# Substitutions at a Helical Interface with a MoaD/ThiS Family Protein

A tyrosine at the end of a strand, just before the target's C-terminal loop, is the most distinctive feature of this site. It offers an aromatic ring to pack against and polar groups to hydrogen-bond. Around it lie nonpolar strand residues, several charged side chains and a loop containing proline, valine, serine and glycine.

The target is a MoaD/ThiS family protein from an unclassified member of the Methanosarcinaceae. The binder is a small helical protein. All structures and outcomes here were computed; no experiment has tested them.

Target sequence: MKITILAYGRLREYFPEKTETAFSENTDLKEILRQFSLENDDGGSLLFDCSGHLRRNIIVQVNKKRIVCDSAASFFPKDGDEIILYPPVSGG

Starting design: GREEALKAVNIDDILKEFPDGSPKDASTEVSDNVEFLSRAESAEEVEDLKRQMLEAIDDGDYSPRTKERQKYILRKAAKAVIPAVEALAALNQ

Computed backbone of the complex, before any changes:
């Protein structure tokens, strides 16, 4: 299946604004994001904590609908889906 | 176009409304929020994105004071984006 990943905010410092890539059918959203995060260690740390958990405050959307972090491993994107990522805003 | 509408969003006016003055990184937070909210094509979509972003702030591992600051910035950014998005929608009818 073909997936588009759109990076917003600080993620653009580490990843392309738009990434089109392919995954096996039945790859869950958490695993898709894990594989994406491996392309850049610093960028990946914005998505996953040091224990390998997806960070709770990240906005992850599929087709404009937010998928909360606890649901990512149970969510299976379809061919042509757009995944939008907006990382945590730093507190000041 | 869209870029011109986004430039009409007055980040300085948003920053002036902070109760304790403008923190050093508030400008970046406002800009990032405005950019993300500007994906919306209607006021209704801005409100839906804002709702999703408020939920993400609540889910985050932040102090209550930090969450309230982040929400304040987000609400101001959304209020500023709505007129720009509505103006673009009127041009594209």
């Amino acid at each position: 299946m073909k997936i588009t990943i759109l990076a917003y905010g600080r993620l653009r410092e580490y990843f392309p604004e738009k990434t089109e890539t392919a995954f096996s059918e039945n790859t869950d959203l958490k695993e898709i994001l894990r594989q994406f995060s491996l392309e850049n260690d610093d960028g990946g740390s914005l998505l996953f904590d040091c224990s390998g958990h997806l960070r709770r405050n990240i906005i992850v959307q599929v087709n404009k609908k937010r998928i909360v972090c606890d649901s990512a491993a149970s969510f299976f994107p379809k061919d042509g889906d757009e995944i939008i990522l907006y990382p945590p805003v730093s507190g000041g | 176009g869209r870029e011109e509408a986004l430039k009409a969003v007055n980040i300085d006016d948003i920053l002036k409304e902070f109760p304790d003055g403008s923190p050093k990184d508030a400008s970046t937070e406002v800009s990032d929020n405005v950019e993300f909210l500007s994906r919306a094509e209607s006021a209704e979509e801005v409100e839906d994105l804002k709702r999703q972003m408020l939920e993400a702030i609540d889910d985050g591992d932040y102090s209550p004071r930090t969450k309230e600051r982040q929400k304040y910035i987000l609400r101001k950014a959304a209020k500023a984006v709505i007129p720009a998005v509505e103006a673009l929608a009127a041009l594209n009818q």

The tyrosine is the target's Tyr86. In the starting design, binder helix 3 ran alongside it: Asp32 and Asn33 hydrogen-bonded to it, and Phe36 packed on it and on the target's Tyr8, Ile59 and Ile84. Helix 4 covered the target's Ile59, Lys64 and Arg66, while helix 5 approached the C-terminal loop. Each design below altered the working design, the best one found up to that point.

## E35A, E45R, D59E

Versus the working design, E35A, E45R and D59E together were predicted to bind worse. Glu35 on helix 3 had formed a salt bridge with the target's Arg12; on helix 4, Glu45 had paired with Lys64 and Asp59 with Arg66. The variant's pose was too uncertain to show what replaced these contacts. A likely factor is charge: E35A removed a negative partner, and E45R set a positive group near a lysine. The working design was kept.

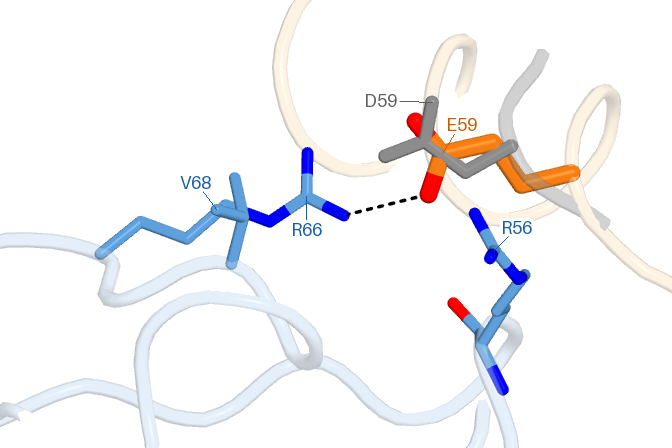
The D59E substitution, with the old side chain in gray, the new one in orange and the target's Arg56, Arg66 and Val68 in blue. In every panel, a dashed line is a polar contact in that particular model; only those that persist from model to model count as bonds in the text.

## N33K, R39Y, A56R

Applied to the working design, N33K, R39Y and A56R were predicted to disfavor binding strongly. On helix 3, Asn33 had hydrogen-bonded to the target's Tyr86, and Arg39 had bonded to Tyr8 and Gln61. Ala56, on helix 4, had packed on Ile59. No reliable pose was available for the variant, but a long, charged arginine probably suited the space beside nonpolar Ile59 poorly. The three effects cannot be separated, and none of the changes was retained.

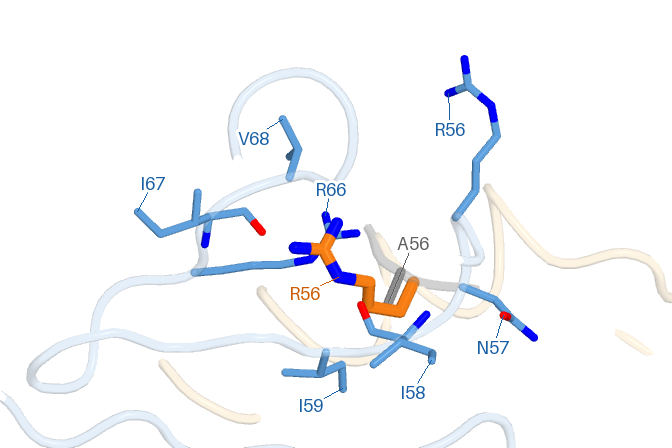
The A56R substitution, laid onto the earlier design's pose, near the target's Arg56, Asn57, Ile58, Ile59, Arg66, Ile67 and Val68.

## N33H

As a result of N33H, predicted affinity increased. This helix 3 residue kept both its backbone and side-chain hydrogen bonds to the target's Tyr86, and the new side chain also packed on Tyr86 and Pro88. The histidine ring probably helped by adding contact surface without giving up polarity, even though a few contacts elsewhere were lost. As the only change, N33H accounts for the gain, and it was carried forward.

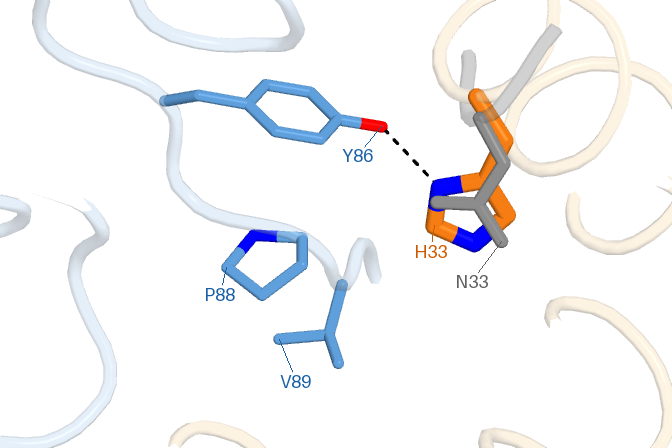
The N33H substitution beside the target's Tyr86, Pro88 and Val89.

## D32Y, E35W, E55Y

Versus the working design, D32Y, E35W and E55Y were predicted to bind worse. Tyr32 on helix 3 packed more widely, reaching the target's Tyr8, Tyr86, Pro87 and Val89, but the backbone hydrogen bond from position 32 to Tyr86 disappeared. Trp35 packed on Tyr8 in place of Glu35's salt bridge with Arg12, and on helix 4 Tyr55 gave up Glu55's salt bridge with Arg66. Extra aromatic contact apparently did not repay the lost charge pairing. The design was set aside.

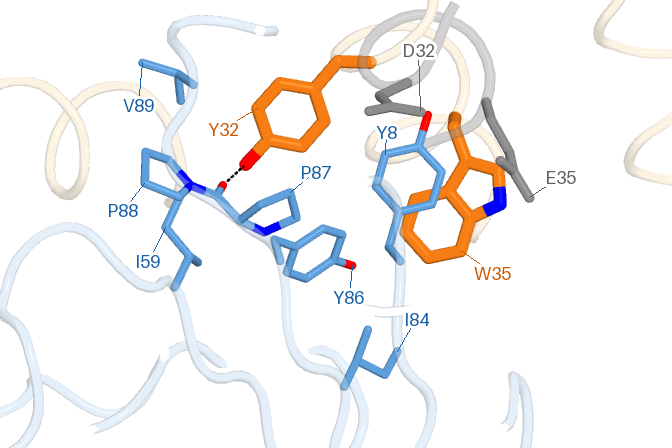
The D32Y and E35W substitutions near the target's Tyr8, Ile59, Ile84, Tyr86, Pro87, Pro88 and Val89.

## F36W, E41W

Applied to the working design, F36W and E41W were predicted to disfavor binding. Trp36, at the center of helix 3, still packed on the target's Tyr8 and Tyr86 but exchanged Ile84 for Ile59. Position 41, in a loop, made only slight contact with Lys64 before and after. Nearby, Asp32 lost its backbone hydrogen bond to Tyr86 and His33 its packing on Pro88. The bulkier tryptophan may have disturbed these neighbors, though E41W was also present. Phe36 and Glu41 stayed.

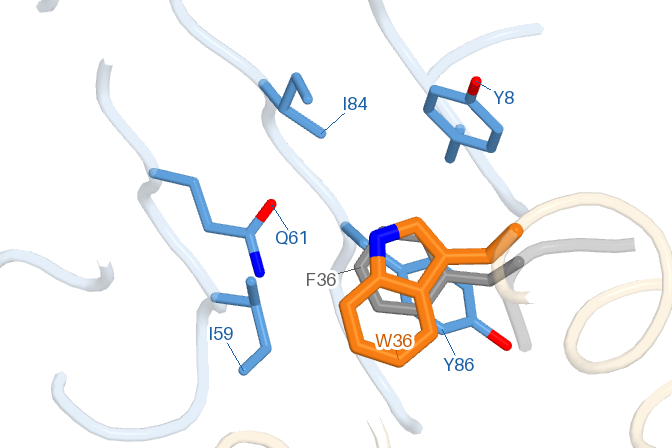
The F36W substitution among the target's Tyr8, Ile59, Gln61, Ile84 and Tyr86.

## F36L, R39Y, M53F

As a result of F36L, R39Y and M53F, predicted affinity decreased sharply. Phe36 had packed on the target's Tyr8, Ile84 and Tyr86; Arg39 had packed on and hydrogen-bonded to Tyr8; and Met53, on helix 4, had packed on Ile59, Tyr86 and Pro88. The variant's own contacts could not be modelled dependably. Loss of the aromatic ring at position 36 is a plausible contributor, but the changes came together. None was kept.

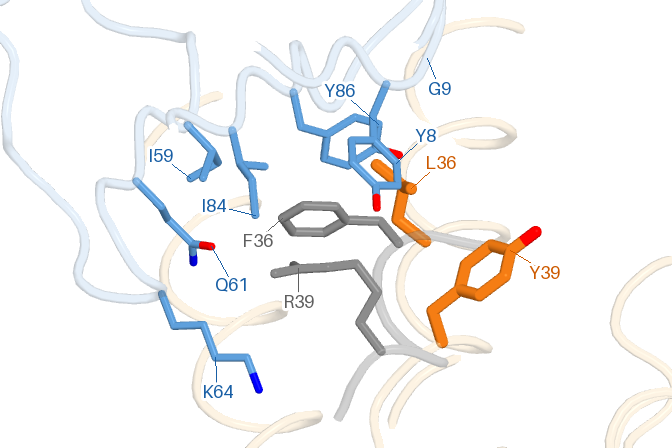
The F36L and R39Y substitutions, laid onto the earlier design's pose, near the target's Tyr8, Gly9, Ile59, Gln61, Lys64, Ile84 and Tyr86.

## F36A

Versus the working design, F36A was predicted to bind much worse. Alanine retained packing on the target's Tyr86 but lost Tyr8 and Ile84. Asp32 also lost its backbone hydrogen bond to Tyr86, while Tyr62 gained hydrogen bonds to the target's loops. The simplest inference is that alanine was too small to fill the space left by phenylalanine. This single change shows how heavily the modelled interface relied on Phe36, which remained in place.

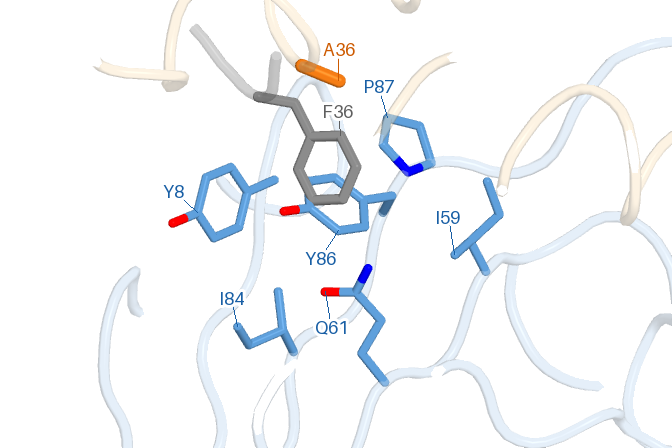
The F36A substitution near the target's Tyr8, Ile59, Gln61, Ile84, Tyr86 and Pro87.

## E29T, T66E, Q70D

Applied to the working design, E29T, T66E and Q70D were predicted to be binding-neutral. Thr29, on helix 3, kept packing on the target's Ser90 but lost Glu29's hydrogen bonds to it and its packing on Val89. On helix 5, Asp70 kept its contact with Val89 and gained hydrogen bonds to Ser90. Position 66 made no steady contact either way. The polar contacts lost at 29 and gained at 70 may have offset each other. The working design was left unchanged.

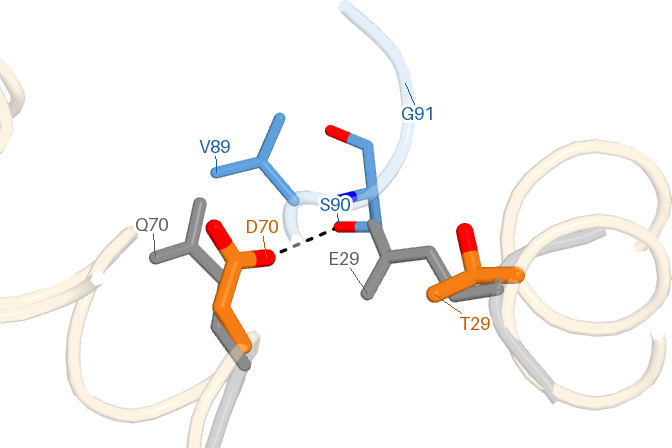
The E29T and Q70D substitutions near the target's Val89, Ser90 and Gly91.

## F36M

As a result of F36M, predicted affinity decreased. Methionine packed on the target's Tyr86 but no longer on Tyr8 or Ile84. Gln52 gained side-chain hydrogen bonds to the backbone of Lys64 and Arg66, yet these did not rescue the design. Methionine is nonpolar and fairly large, so the loss suggests that the aromatic ring itself mattered here. Phe36 was retained.

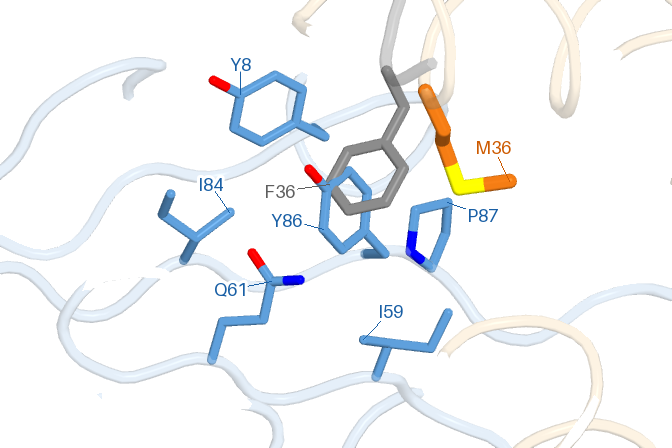
The F36M substitution near the target's Tyr8, Ile59, Gln61, Ile84, Tyr86 and Pro87.

## F36A, E41I, G60P

Versus the working design, F36A, E41I and G60P were predicted to bind much worse. Phe36 had held the nonpolar contacts with the target's Tyr8, Ile84 and Tyr86, whereas loop residues Glu41 and Gly60 had only grazed Lys64 and Asn57. No trustworthy pose was obtained. The loss of bulk at 36 probably contributed, in keeping with F36A alone; the other two effects remain unknown. All three changes were dropped.

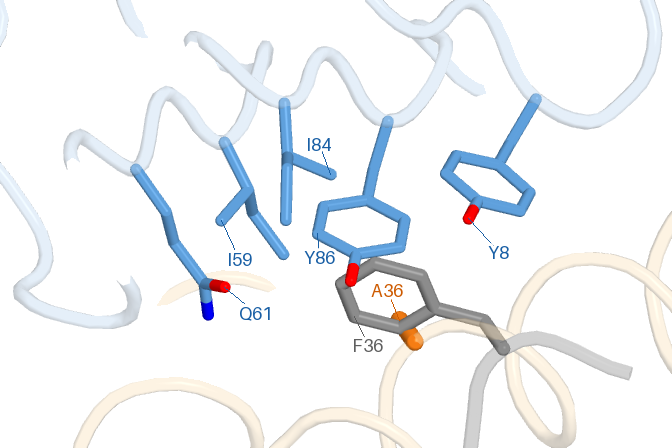
The F36A substitution near the target's Tyr8, Ile59, Gln61, Ile84 and Tyr86.

## E29L, R39K, A56G

Applied to the working design, E29L, R39K and A56G were predicted to disfavor binding. Leu29 lost Glu29's hydrogen bonds to the target's Ser90 and made only light contacts around the loop. Lys39 still packed on Tyr8 but lost the hydrogen bond, and Gly56 no longer packed firmly on Asn57 and Ile59. Less polar bonding and less side-chain surface together offer a reasonable explanation. The original residues were kept.

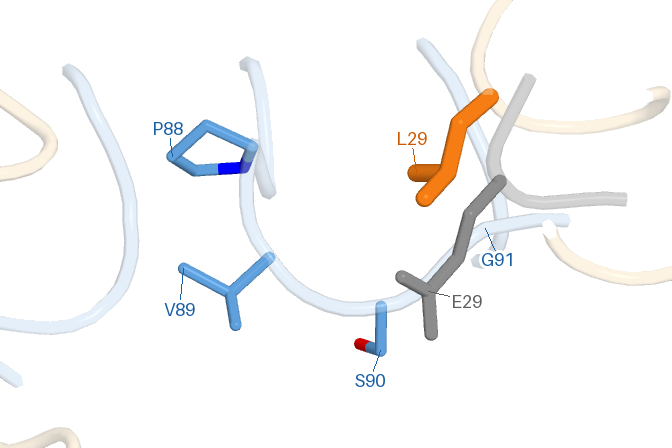
The E29L substitution near the target's Pro88, Val89, Ser90 and Gly91.

## T28R, L74A

As a result of T28R and L74A, predicted affinity increased. Thr28, on helix 3, had made no steady contact; Arg28 formed a salt bridge with the target's Glu13. Position 74, on helix 5, touched nothing on the target before or after. The new pairing of opposite charges is a plausible source of the gain, but L74A was never tested separately. Both changes were carried forward.

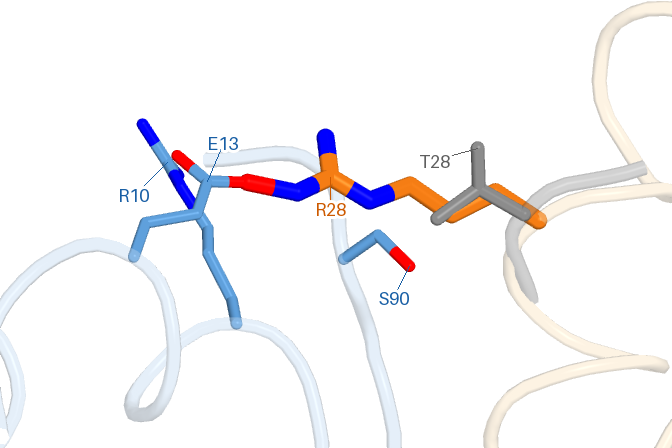
The T28R substitution near the target's Arg10, Glu13 and Ser90.

## D32V, E35R, F36L

Versus the working design, D32V, E35R and F36L were predicted to bind much worse. These helix 3 positions had supplied packing on the target's Gly9 and Tyr86, a salt bridge with Arg12, and packing on Tyr8, Ile59 and Tyr86, respectively. The new contacts could not be resolved. E35R probably hurt by placing like charge near Arg12, but its share cannot be isolated. The working design stood.

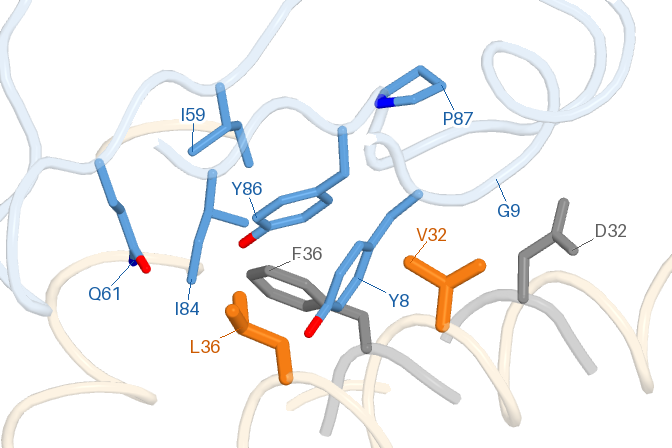
The D32V and F36L substitutions near the target's Tyr8, Gly9, Ile59, Gln61, Ile84, Tyr86 and Pro87.

## S38M, D59G, T66K

Applied to the working design, S38M, D59G and T66K were predicted to favor binding. On helix 4, Gly59 lost Asp59's salt bridge with the target's Arg66 and kept only slight contact with Arg56 and Asn57. Lys66, on helix 5, lightly touched Val89, and position 38 on helix 3 made no steady contact. These contacts do not explain the improvement. All three substitutions were carried forward.

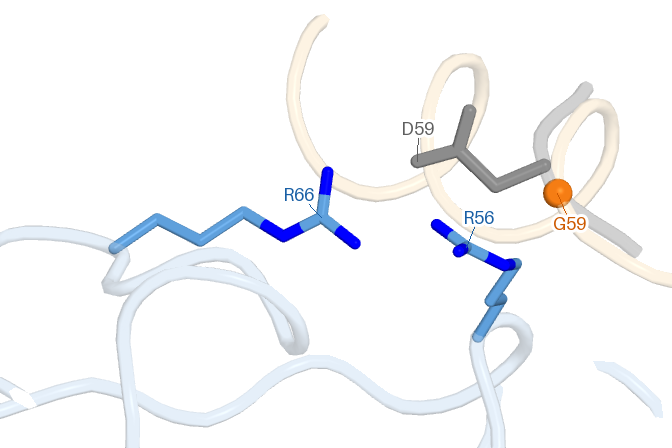
The D59G substitution near the target's Arg56 and Arg66.

## H33R, F36Y, Q52E

As a result of H33R, F36Y and Q52E, predicted affinity decreased sharply. Arg33 lost His33's hydrogen bonds to and packing on the target's Tyr86, gaining a side-chain bond to the backbone of Pro88. Tyr36 kept Phe36's packing and added a hydrogen bond to Gln61. On helix 4, Glu52 kept its bond to Gln61 and its packing on Arg66 but lost Ile59. Losing the Tyr86 contacts at 33 may have mattered most, though the test did not isolate it. The substitutions were discarded.

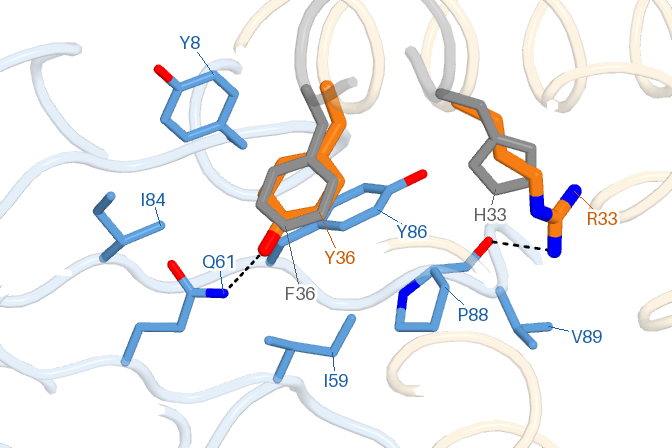
The H33R and F36Y substitutions near the target's Tyr8, Ile59, Gln61, Ile84, Tyr86, Pro88 and Val89.

## E29H, E55G, Q70M

Versus the working design, E29H, E55G and Q70M were predicted to bind worse. His29 still packed on the target's Ser90 but lost the hydrogen bond to its backbone. Gly55 gave up Glu55's salt bridge with Arg66, while Met70 preserved the packing on Val89. The lost polar and charged contacts probably outweighed what remained. The earlier residues stayed.

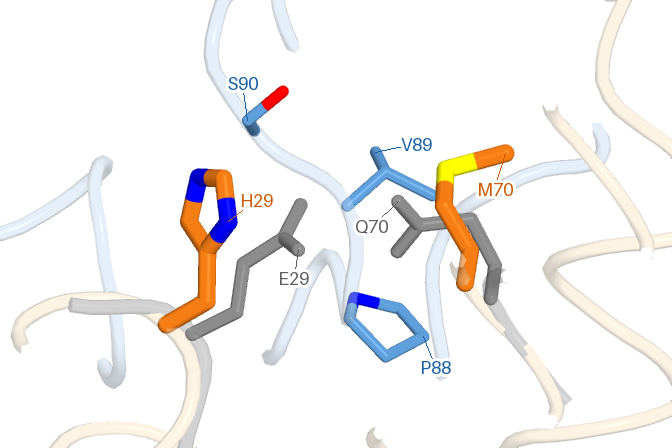
The E29H and Q70M substitutions near the target's Pro88, Val89 and Ser90.

## G21I, E29N, Q70D

Applied to the working design, G21I, E29N and Q70D were predicted to favor binding. Asn29 kept packing on the target's Ser90 and moved its side-chain hydrogen bond to the backbone of Pro88. Asp70 bonded to Ser90, and Lys66 and Arg69 also gained bonds there. Ile21, in a loop, only brushed Ser90. The richer polar contact around this serine is a reasonable explanation, with credit shared among the changes. All three were carried forward.

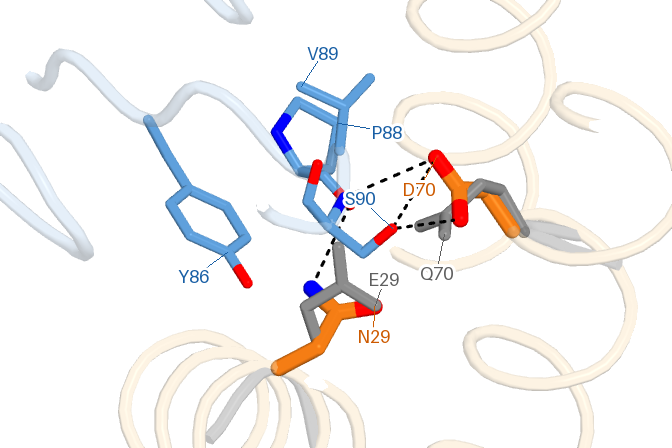
The E29N and Q70D substitutions near the target's Tyr86, Pro88, Val89 and Ser90.

## H33D, G59D

As a result of H33D and G59D, predicted affinity decreased sharply. Asp33 kept the hydrogen bonds to the target's Tyr86 but lost packing on Tyr86 and Pro88. Asp59 restored the salt bridge with Arg66, yet the design still fared badly. Loss of the histidine ring's packing is a likely contributor, although the two effects were not separated. His33 and Gly59 remained.

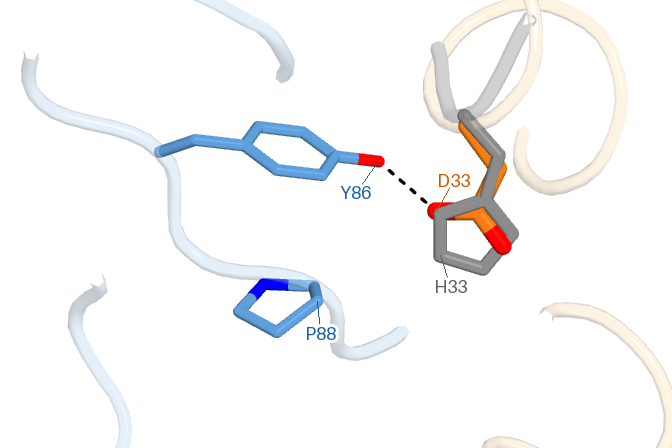
The H33D substitution near the target's Tyr86 and Pro88.

## The Best Design

The best design was the one that gained G21I, E29N and Q70D. It also carried N33H, T28R, L74A, S38M, D59G and T66K, and its predicted binding was far better than that of the starting design.

Final design: GREEALKAVNIDDILKEFPDISPKDASRNVSDHVEFLMRAESAEEVEDLKRQMLEAIDGGDYSPRKKERDKYIARKAAKAVIPAVEALAALNQ

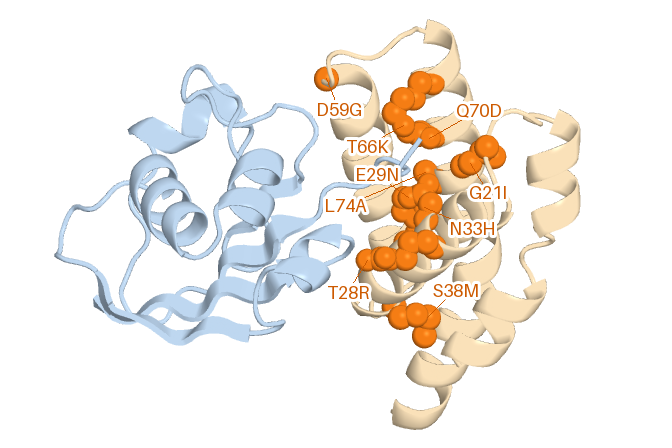
The whole final complex, with the target in pale blue, the binder in pale orange and the side chains that differ from the start shown as orange spheres.

## What This Target Wants from a Binder

The predictions favor a phenylalanine at position 36, packed among the target's Tyr8, Ile59 and Tyr86. Alanine and methionine each failed alone; tryptophan, leucine and tyrosine failed only in company, so the evidence against them is weaker. At 33, the predictions favor histidine, which combines hydrogen bonding to Tyr86 with packing on Tyr86 and Pro88. Lysine, arginine and aspartate there all appeared in losing combinations.

Around this center, charge should complement the target. Glutamates at 35, 45 and 55 face Arg12, Lys64 and Arg66, while arginines at 28 and 39 face Glu13 and Glu82. Replacements that removed or reversed these charges are best avoided, though they were tested only in groups. Position 59 is a caution: glycine was favored within a group despite losing a salt bridge.

On helix 4, the modelled interface uses Gln52 for polar contact with Gln61, and Met53 and the small Ala56 for packing. Near Ser90, the predictions favor short polar side chains at 29 and 70, asparagine and aspartate, supported by Lys66 and Arg69. Leucine or histidine at 29 fared worse in combination, and threonine there was neutral alongside Asp70.